Sequence variants of a minibinder against RecO

Target, the DNA repair protein RecO from Candidatus Saccharibacteria (possibly a single domain of it): MSDIKTEAIVLKRVNYNEGDRIVTFLTPDGRVSGIAKGARREKSKLAGGIEMFCLSKIVVHQRDTKKTESESEQFGVLTSAKAIEFYQNIISDLEALELASNFLKQISRITQHISSAELFSLTRQTLYFLNQFYLDQNRRQLIAIYFKLNLAKISGEEINVFYDSNNQKLEPNATYDWDDFEKVFVRRPDQSGSIDQNVIKILRLILSTNLGVVLKIKNLTPFLPMLSHIAA

Starting binder, 80 residues: MKKKFKEFSEEDKEKIKELLKIALEKEGNAEKNAKKVIKALEESEEPFDARELIKILLDLGLQDFNVKALRKIVKIIDEN

Predicted structure:
């Protein structure tokens, strides 16, 4: 018998019985599921802490269960949930909602195989800023680019933003094209490539700093089509 | 003041049901899921607006939406 006390983001909620919910959370240590007894009743102390699109501090009382190396999901009884951050603007715009739902679907899929504090941090940042910029098409696109590239990085598939297809350093005055199959920059002679140092500098920032800093980069709009292509 | 879903015309309810099948086509079992949503909407005592629709979808664990279909449902809501 043990308590799991952690920050958590709701991945999924399912109505259960007359007044309960089964809730699946992303935490820094992986997935945790719990039954939230009475969560659909008007006087529930738990309901406000298990909304979709919020960050909460939770306590799950874990029953005596076998934990195996092949099973990452834990199940228990949710005894406390207090929301810390609310991302309610997301549900008021259908395009923001679609994007957030796709992010959580990808997170839910990858957490079957890996878990890390970085995955939790990526999810939190992505929802936080999507909520802030929920009506801004260009910023939503940049958030999606950031999510895709950093999810690939966490999954061990980070693109190489320092060396080209011939293992030569990317040079500030050279131009490149992107090889979609090999996921690599290919150097082009005489400035004939479609990718210049600006795109590469932006990619390095995306892969090395937080989303808040990336969103402050000015004059990014001309680069969004190429960044989106590389992140695809 | 928005009407409750149960106060909508049967014509509009049927249009919404068909649009829900399209909106939920990526989830699989679109007809079954649309019926679950309609049942929840019939039981709701809240004014039916876009936010109530989305809350019910999320409460049922439905996350993969055809946005164009959802916008058409919202248009029907706004016309009532």
């Amino acid at each position: 018998m043990s308590d799991i006390k952690t920050e958590a983001i709701v991945l999924k909620r399912v109505n259960y019985n007359e007044g309960d919910r089964i809730v699946t959370f992303l935490t820094p240590d992986g997935r945790v599921s719990g039954i939230a007894k009475g969560a659909r009743r008007e006087k529930s102390k738990l309901a406000g802490g298990i909304e979709m699109f919020c960050l909460s501090k939770i306590v799950v009382h874990q029953r005596d269960t076998k934990k195996t190396e092949s099973e990452s999901e834990q199940f228990g009884v949710l005894t406390s949930a207090k929301a810390i951050e609310f991302y309610q603007n997301i549900i008021s715009d259908l395009e923001a909602l679609e994007l957030a739902s796709n992010f959580l679907k990808q997170i839910s899929r990858i957490t079957q195989h890996i878990s890390s504090a970085e995955l939790f941090s990526l999810t939190r940042q992505t929802l936080y800023f999507l909520n802030q910029f929920y009506l801004d098409q260009n910023r939503r696109q940049l958030i999606a680019i950031y999510f895709k590239l950093n999810l690939a990085k966490i999954s061990g598939e980070e693109i190489n933003v320092f060396y080209d297809s011939n293992n030569q350093k990317l040079e500030p005055n050279a131009t490149y094209d992107w090889d979609d199959f090999e996921k690599v920059f290919v150097r082009r002679p005489d400035q004939s490539g479609s990718i210049d140092q600006n795109v590469i500098k932006i990619l390095r920032l995306i892969l090395s700093t937080n989303l808040g800093v990336v969103l402050k980069i000015k004059n990014l709009t001309p680069f969004l089509p190429m960044l989106s292509h590389i992140a695809a | 003041m928005k009407k409750k879903f149960k106060e909508f015309s049967e014509e509009d309810k049927e249009k919404i049901k068909e649009l829900l099948k399209i909106a939920l086509e990526k989830e699989g079992n679109a007809e079954k899921n649309a019926k679950k949503v309609i049942k929840a909407l019939e039981e709701s005592e809240e004014p039916f607006d876009a936010r109530e629709l989305i809350k019910i979808l999320l409460d049922l664990g439905l996350q993969d939406f055809n946005v164009k279909a959802l916008r058409k449902i919202v248009k029907i809501i706004d016309e009532n």

The site on the target had a helical part, where hydrophobic I91, L94 and L97 lay among polar and charged residues such as Q88, S92, E95, E98 and K105. It also took in loop residues E51, M52 and F53, and strand residues including R13, N15 and R21. The binder faced it mainly with helices 3 and 4 and the loop between them. All the structures and binding outcomes here came from prediction, and none was measured.

1. A50V changed a helix 3 alanine of the binder that had no consistent contact with the target. The predicted effect on binding was strongly favorable, and this variant replaced the starting design as the running best. V50 packed against target S92 and L94, so its extra methyl groups probably covered surface that alanine could not reach.

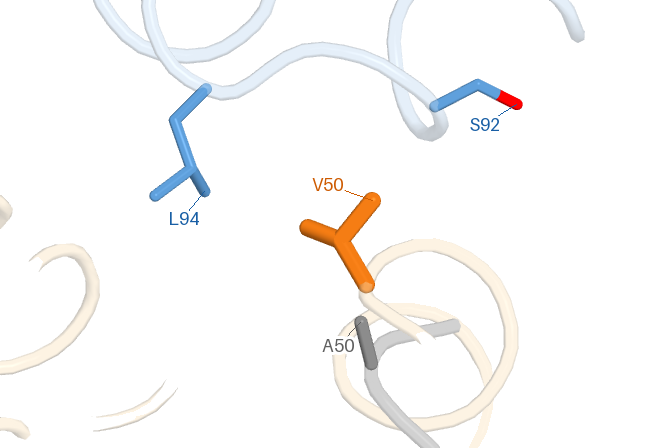
A50V with target S92 and L94, showing the old side chain in gray, the new one in orange and target residues in blue. Here and below, any dashes link polar atoms that lie close in one sampled model; the text goes by what most predictions agree on, which may be fewer bonds.

2. V67R, in binder helix 4, replaced a valine that rested against target E98. The complex was predicted to form less readily, so valine stayed. Arginine still touched E98 but made no salt bridge, while binder V50 lost target S92 and binder Q63 lost target K12. The long, charged side chain may have shifted the binder without gaining a charge pair in return.

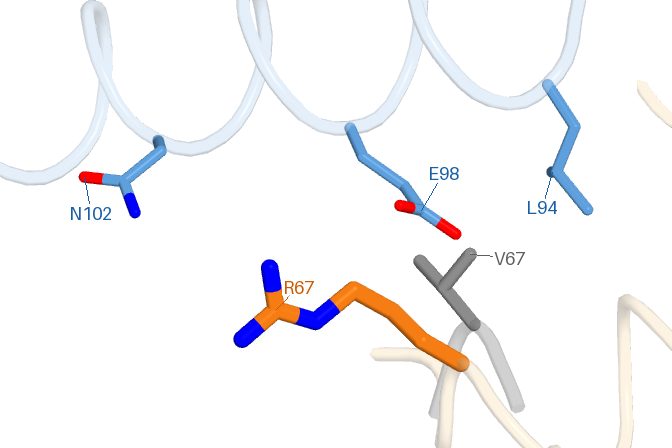
V67R beside target L94, E98 and N102.

3. L70I swapped a binder helix 4 leucine, in contact with target L94, for its isomer. The computed outcome was a loss of binding, and the mutation was dropped. I70 also touched L94, so the contacts did not explain the difference. Isoleucine's branching near the backbone may have suited the helix less well.

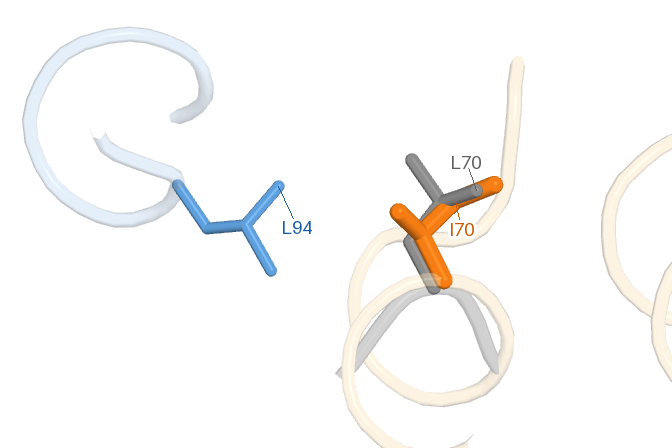
L70I next to target L94.

4. R71L replaced a binder helix 4 arginine that lay against target L94 and formed salt bridges with E95 and E98. This binder was predicted to engage the target far less tightly than the running best, and was set aside. Leucine kept only the L94 contact. Binder V74 also came off L94, and binder Q63 lost its hydrogen bond to the target R13 backbone, suggesting a disturbance beyond the missing salt bridges.

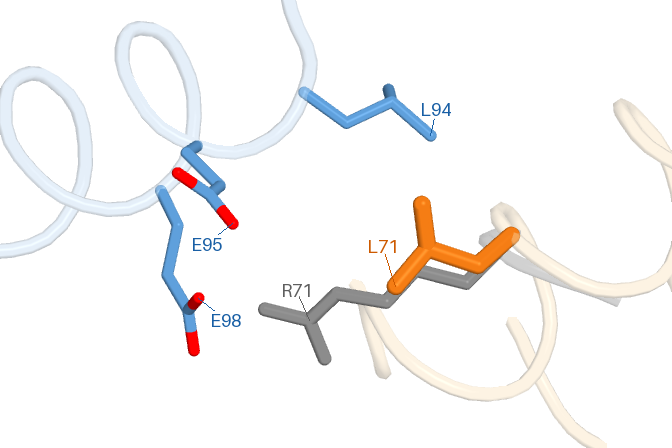
R71L with target L94, E95 and E98.

5. R51D reversed a charge in binder helix 3. The arginine had packed against target Q88, I91 and S92, hydrogen bonding to S92 and the Q88 backbone. The modelled complex seemed much more loosely bound, so R51 was kept. Aspartate made no lasting contact, and binder V50 and L58 lost target S92 and M52, respectively. It was probably too short, and could not donate a hydrogen bond to a backbone carbonyl.

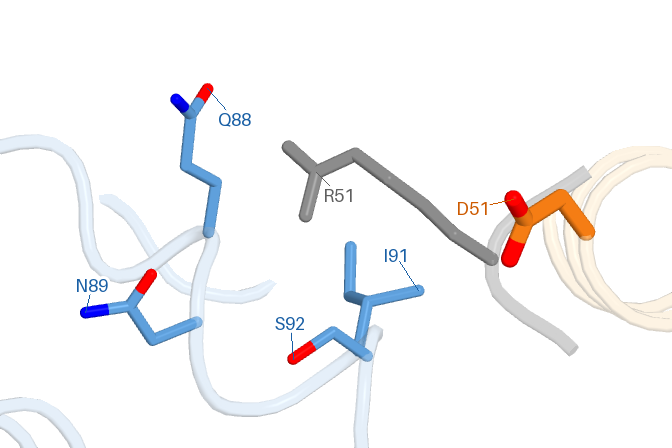
R51D near target Q88, N89, I91 and S92.

6. R51Y and L58D came together in binder helix 3. R51 had held target Q88, I91 and S92, while L58 had touched target M52 and hydrogen bonded through its backbone to R13. The pair's predicted effect on binding was severely detrimental, and neither was retained. The binder could not be placed reliably, leaving no new contacts to read. Losing arginine's hydrogen bonds or putting a charge beside M52 could each have hurt, but this round did not separate them.

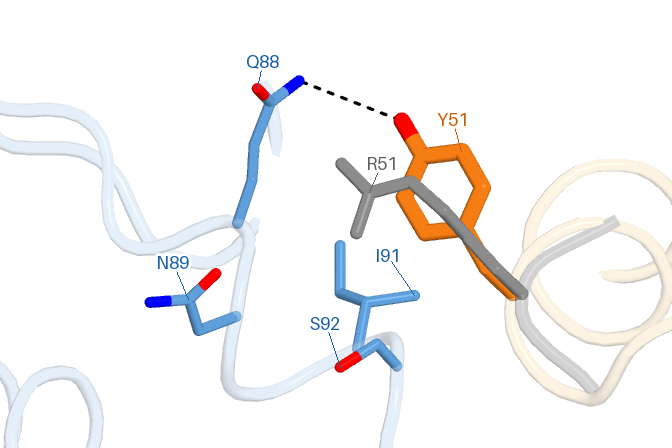
R51Y with target Q88, N89, I91 and S92.

7. R51Q put a neutral amide in place of the binder arginine that spanned target Q88, I91 and S92. The complex was expected to form far less readily, and the running best stood. Glutamine only grazed I91, and binder V74 lost target L94. Although glutamine can donate hydrogen bonds, it apparently lacked the reach or geometry to make them here.

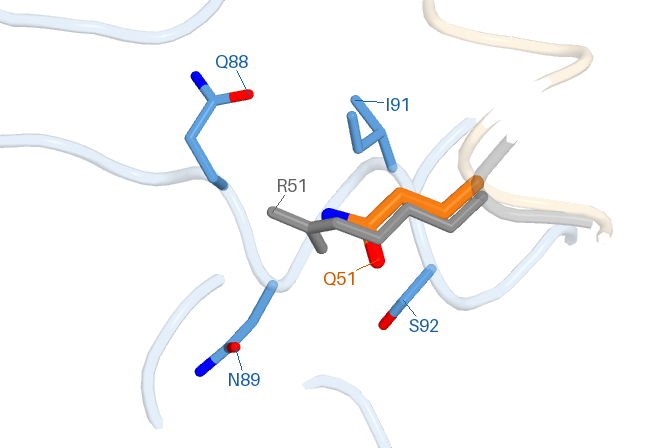
R51Q alongside target Q88, N89, I91 and S92.

8. D64L, in the binder loop between helices 3 and 4, replaced an aspartate salt-bridged to target K105. The predicted result was a loss of binding, so D64 remained. Leucine found no stable partner. Binder K26 also no longer sat near the like-charged K105, but any relief from that seemingly failed to make up for the lost bridge.

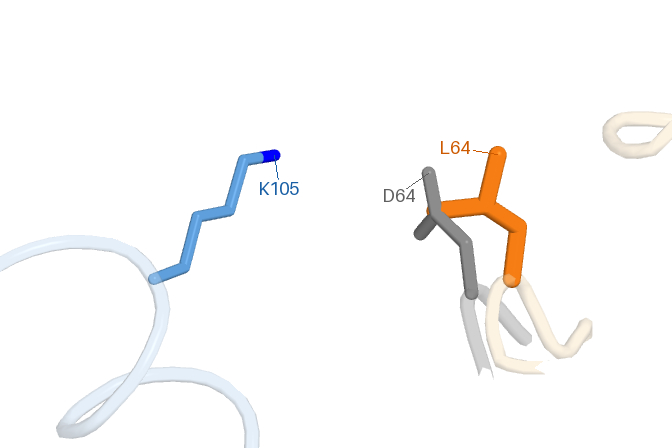
D64L beside target K105.

9. R51S placed a small hydroxyl side chain where the binder's arginine had contacted target Q88, I91 and S92. The variant was computed to engage the target less tightly than the running best, and was not kept. Serine packed against S92 but made neither of arginine's hydrogen bonds. That remaining contact, with nothing lost elsewhere, might explain why it cost less than aspartate or glutamine.

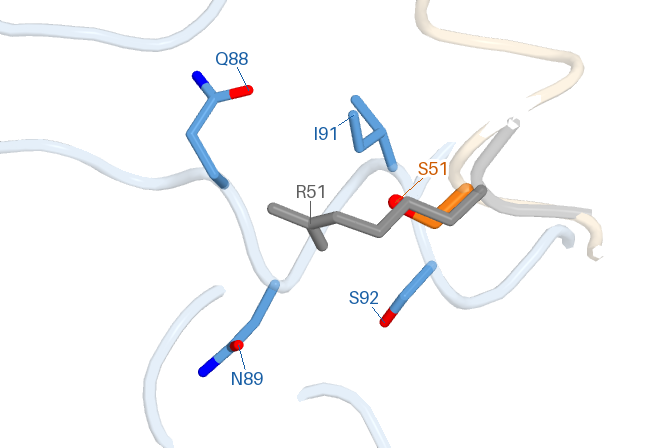
R51S by target Q88, N89, I91 and S92.

10. R71G removed the binder side chain that touched target L94 and paired with E95 and E98. The modelled complex seemed about as tightly bound, and the running best kept R71. Glycine hardly brushed L94, so the contacts did not account for this tolerance. The salt bridges were apparently dispensable, which suggested that the penalty in round 4 came from leucine itself and the contacts it disturbed.

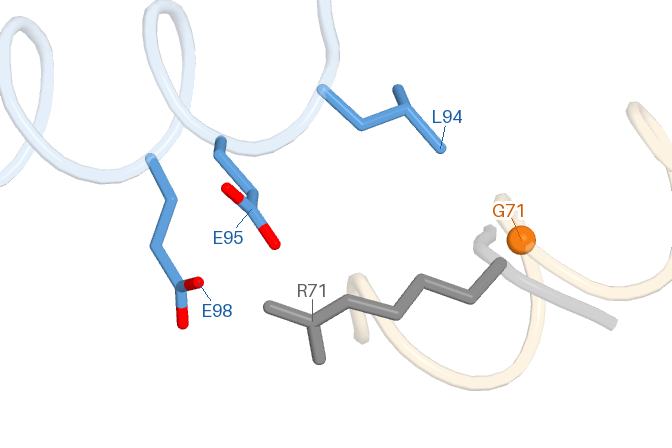
R71G near target L94, E95 and E98.

11. I54V and L60Q were combined in binder helix 3. I54 had sat against target I91, L94 and L97, and L60 had hydrogen bonded through its backbone to target N15. The computed effect on binding was favorable, and both entered the running best. V54 kept I91 and L97 but not L94, and Q60 kept the N15 bond. Valine may have fitted more comfortably, or glutamine may have suited its surroundings better, but neither was tested alone.

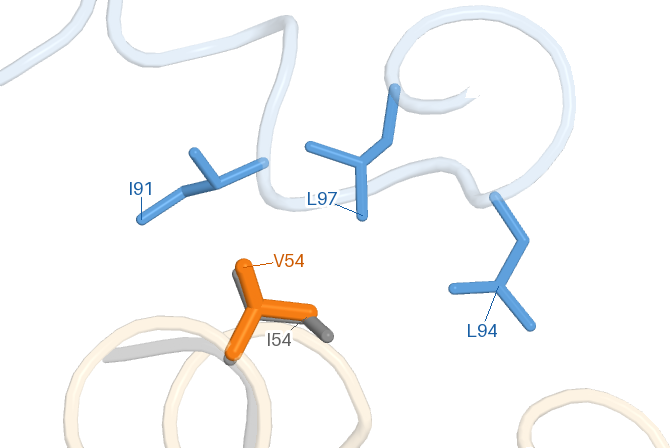
I54V with target I91, L94 and L97.

12. L58F enlarged a binder helix 3 leucine that now touched target M52 and F53 and made a backbone hydrogen bond to R13. The complex was predicted to form less readily, so leucine stayed. Phenylalanine preserved those contacts, while binder K55 gained target I91 and binder R71 lost its bridge to E95. Given round 10, that bridge was an unlikely explanation by itself. The ring may instead have nudged the binder into a poorer fit.

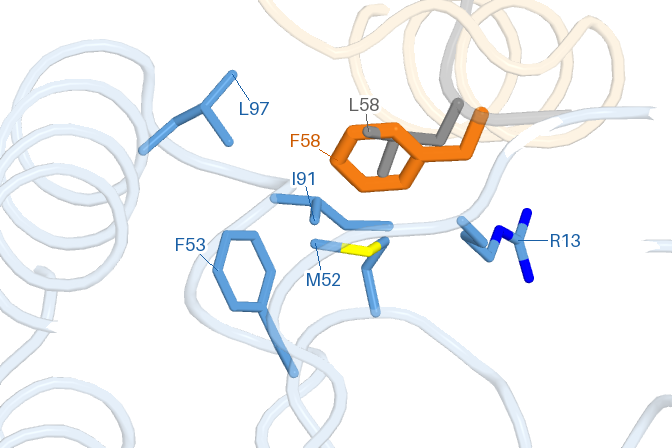
L58F among target R13, M52, F53, I91 and L97.

13. V54K introduced a positive charge where the binder's valine met target I91 and L97. The predicted outcome was a large loss of binding, and the mutation was discarded. No dependable bound arrangement emerged. A plausible cause was the cost of burying a long, charged side chain against hydrophobic residues.

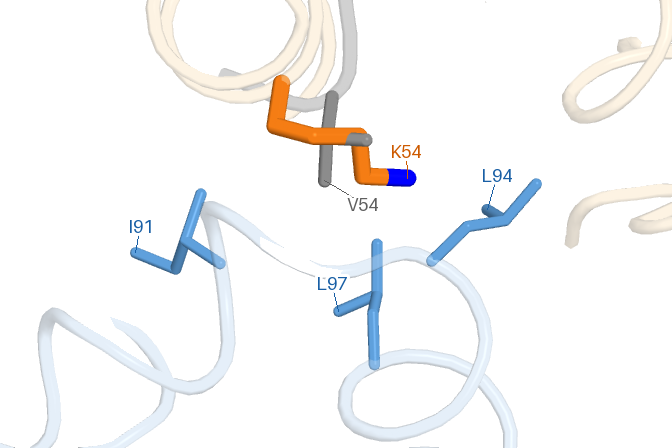
V54K beside target I91, L94 and L97.

14. V74L lengthened a binder helix 4 valine that leaned on target L94. This binder was expected to hold the target less tightly than the running best, so V74 was retained. Leucine touched the same residue, and the contacts gave no clear reason for the decline. There may have been little room for the extra carbon.

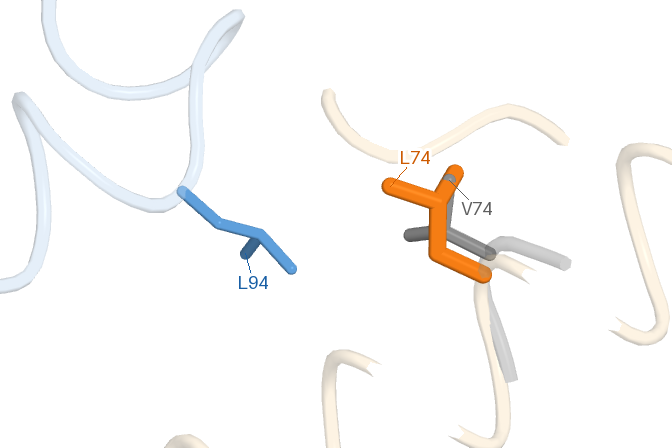
V74L next to target L94.

15. V67F put an aromatic ring on binder helix 4, where valine had touched only target E98. The modelled complex seemed more tightly bound, and this became the running best. F67 packed against target L97, E98 and S101, and binder Q63 gained a contact with target M52. The flat, uncharged ring probably covered the target helix in a way that neither valine nor arginine had.

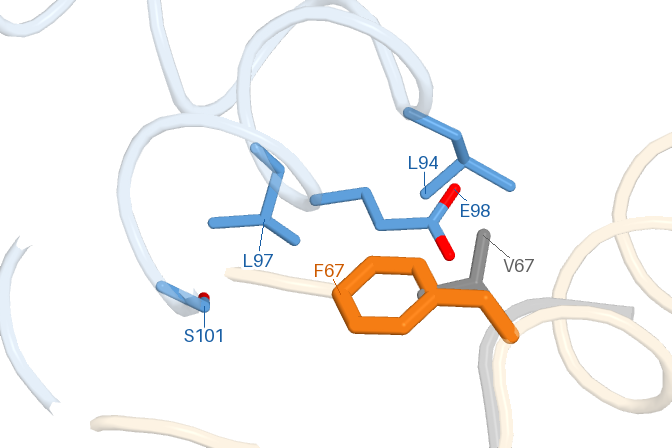
V67F with target L94, L97, E98 and S101.

16. V54R exchanged the binder valine lying against target I91 and L97 for arginine. The complex was computed to form far less readily, and V54 stayed. R54 packed against I91, S92 and L97 and hydrogen bonded to the I91 and S92 backbones, while binder D59 gained salt bridges to target R13 and R21. However, binder V50 lost L94, and R51 lost I91 and its bond to Q88. As with lysine, a long, charged residue seemed a poor fit, here apparently displacing more valuable contacts.

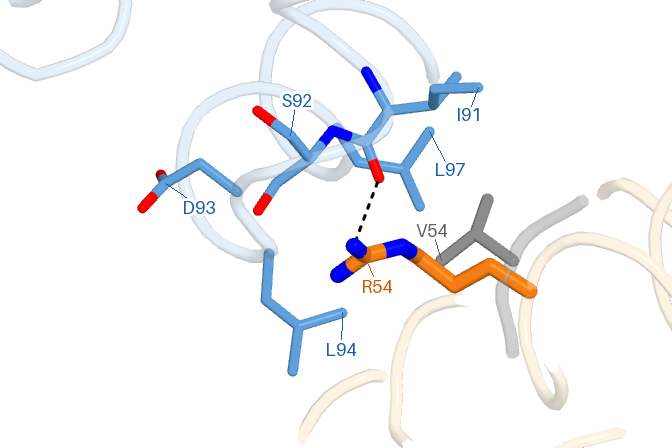
V54R near target I91, S92, D93, L94 and L97.

The best design overall came from round 15. It carried A50V, I54V, L60Q and V67F, and was predicted to bind far better than the start, with a confidently modelled interface.

Its sequence: MKKKFKEFSEEDKEKIKELLKIALEKEGNAEKNAKKVIKALEESEEPFDVRELVKILLDQGLQDFNFKALRKIVKIIDEN

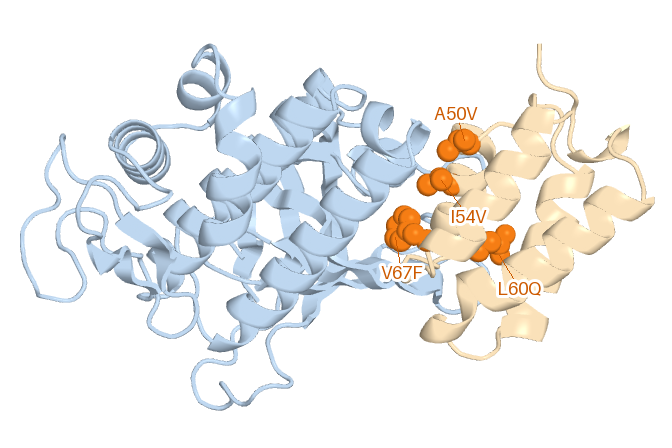
The whole final complex, with the target in pale blue, the binder in pale orange and the side chains that differ from the start as orange spheres.

For this target, the predictions favored closely fitted hydrophobic side chains over its I91, L94 and L97. On the binder, that meant valine over alanine at 50, phenylalanine over valine or arginine at 67, leucine over isoleucine at 70 and valine over leucine at 74. Position 54 suited a compact hydrophobic residue, although valine's advantage was seen only together with Q60. Against target M52, leucine was preferred to phenylalanine at 58.

Among the binder's polar residues, the predictions favored arginine at 51, reaching target Q88 and S92, and aspartate at 64, paired with target K105. Binder R71 could give way to glycine but not to leucine. Hydrogen bonds involving the backbone also tied binder residues 58 to 60 and Q63 to the target's strands. The main things to avoid were long, positively charged side chains at 54 or 67, replacing R51, and assuming that more bulk or more salt bridges would improve predicted binding.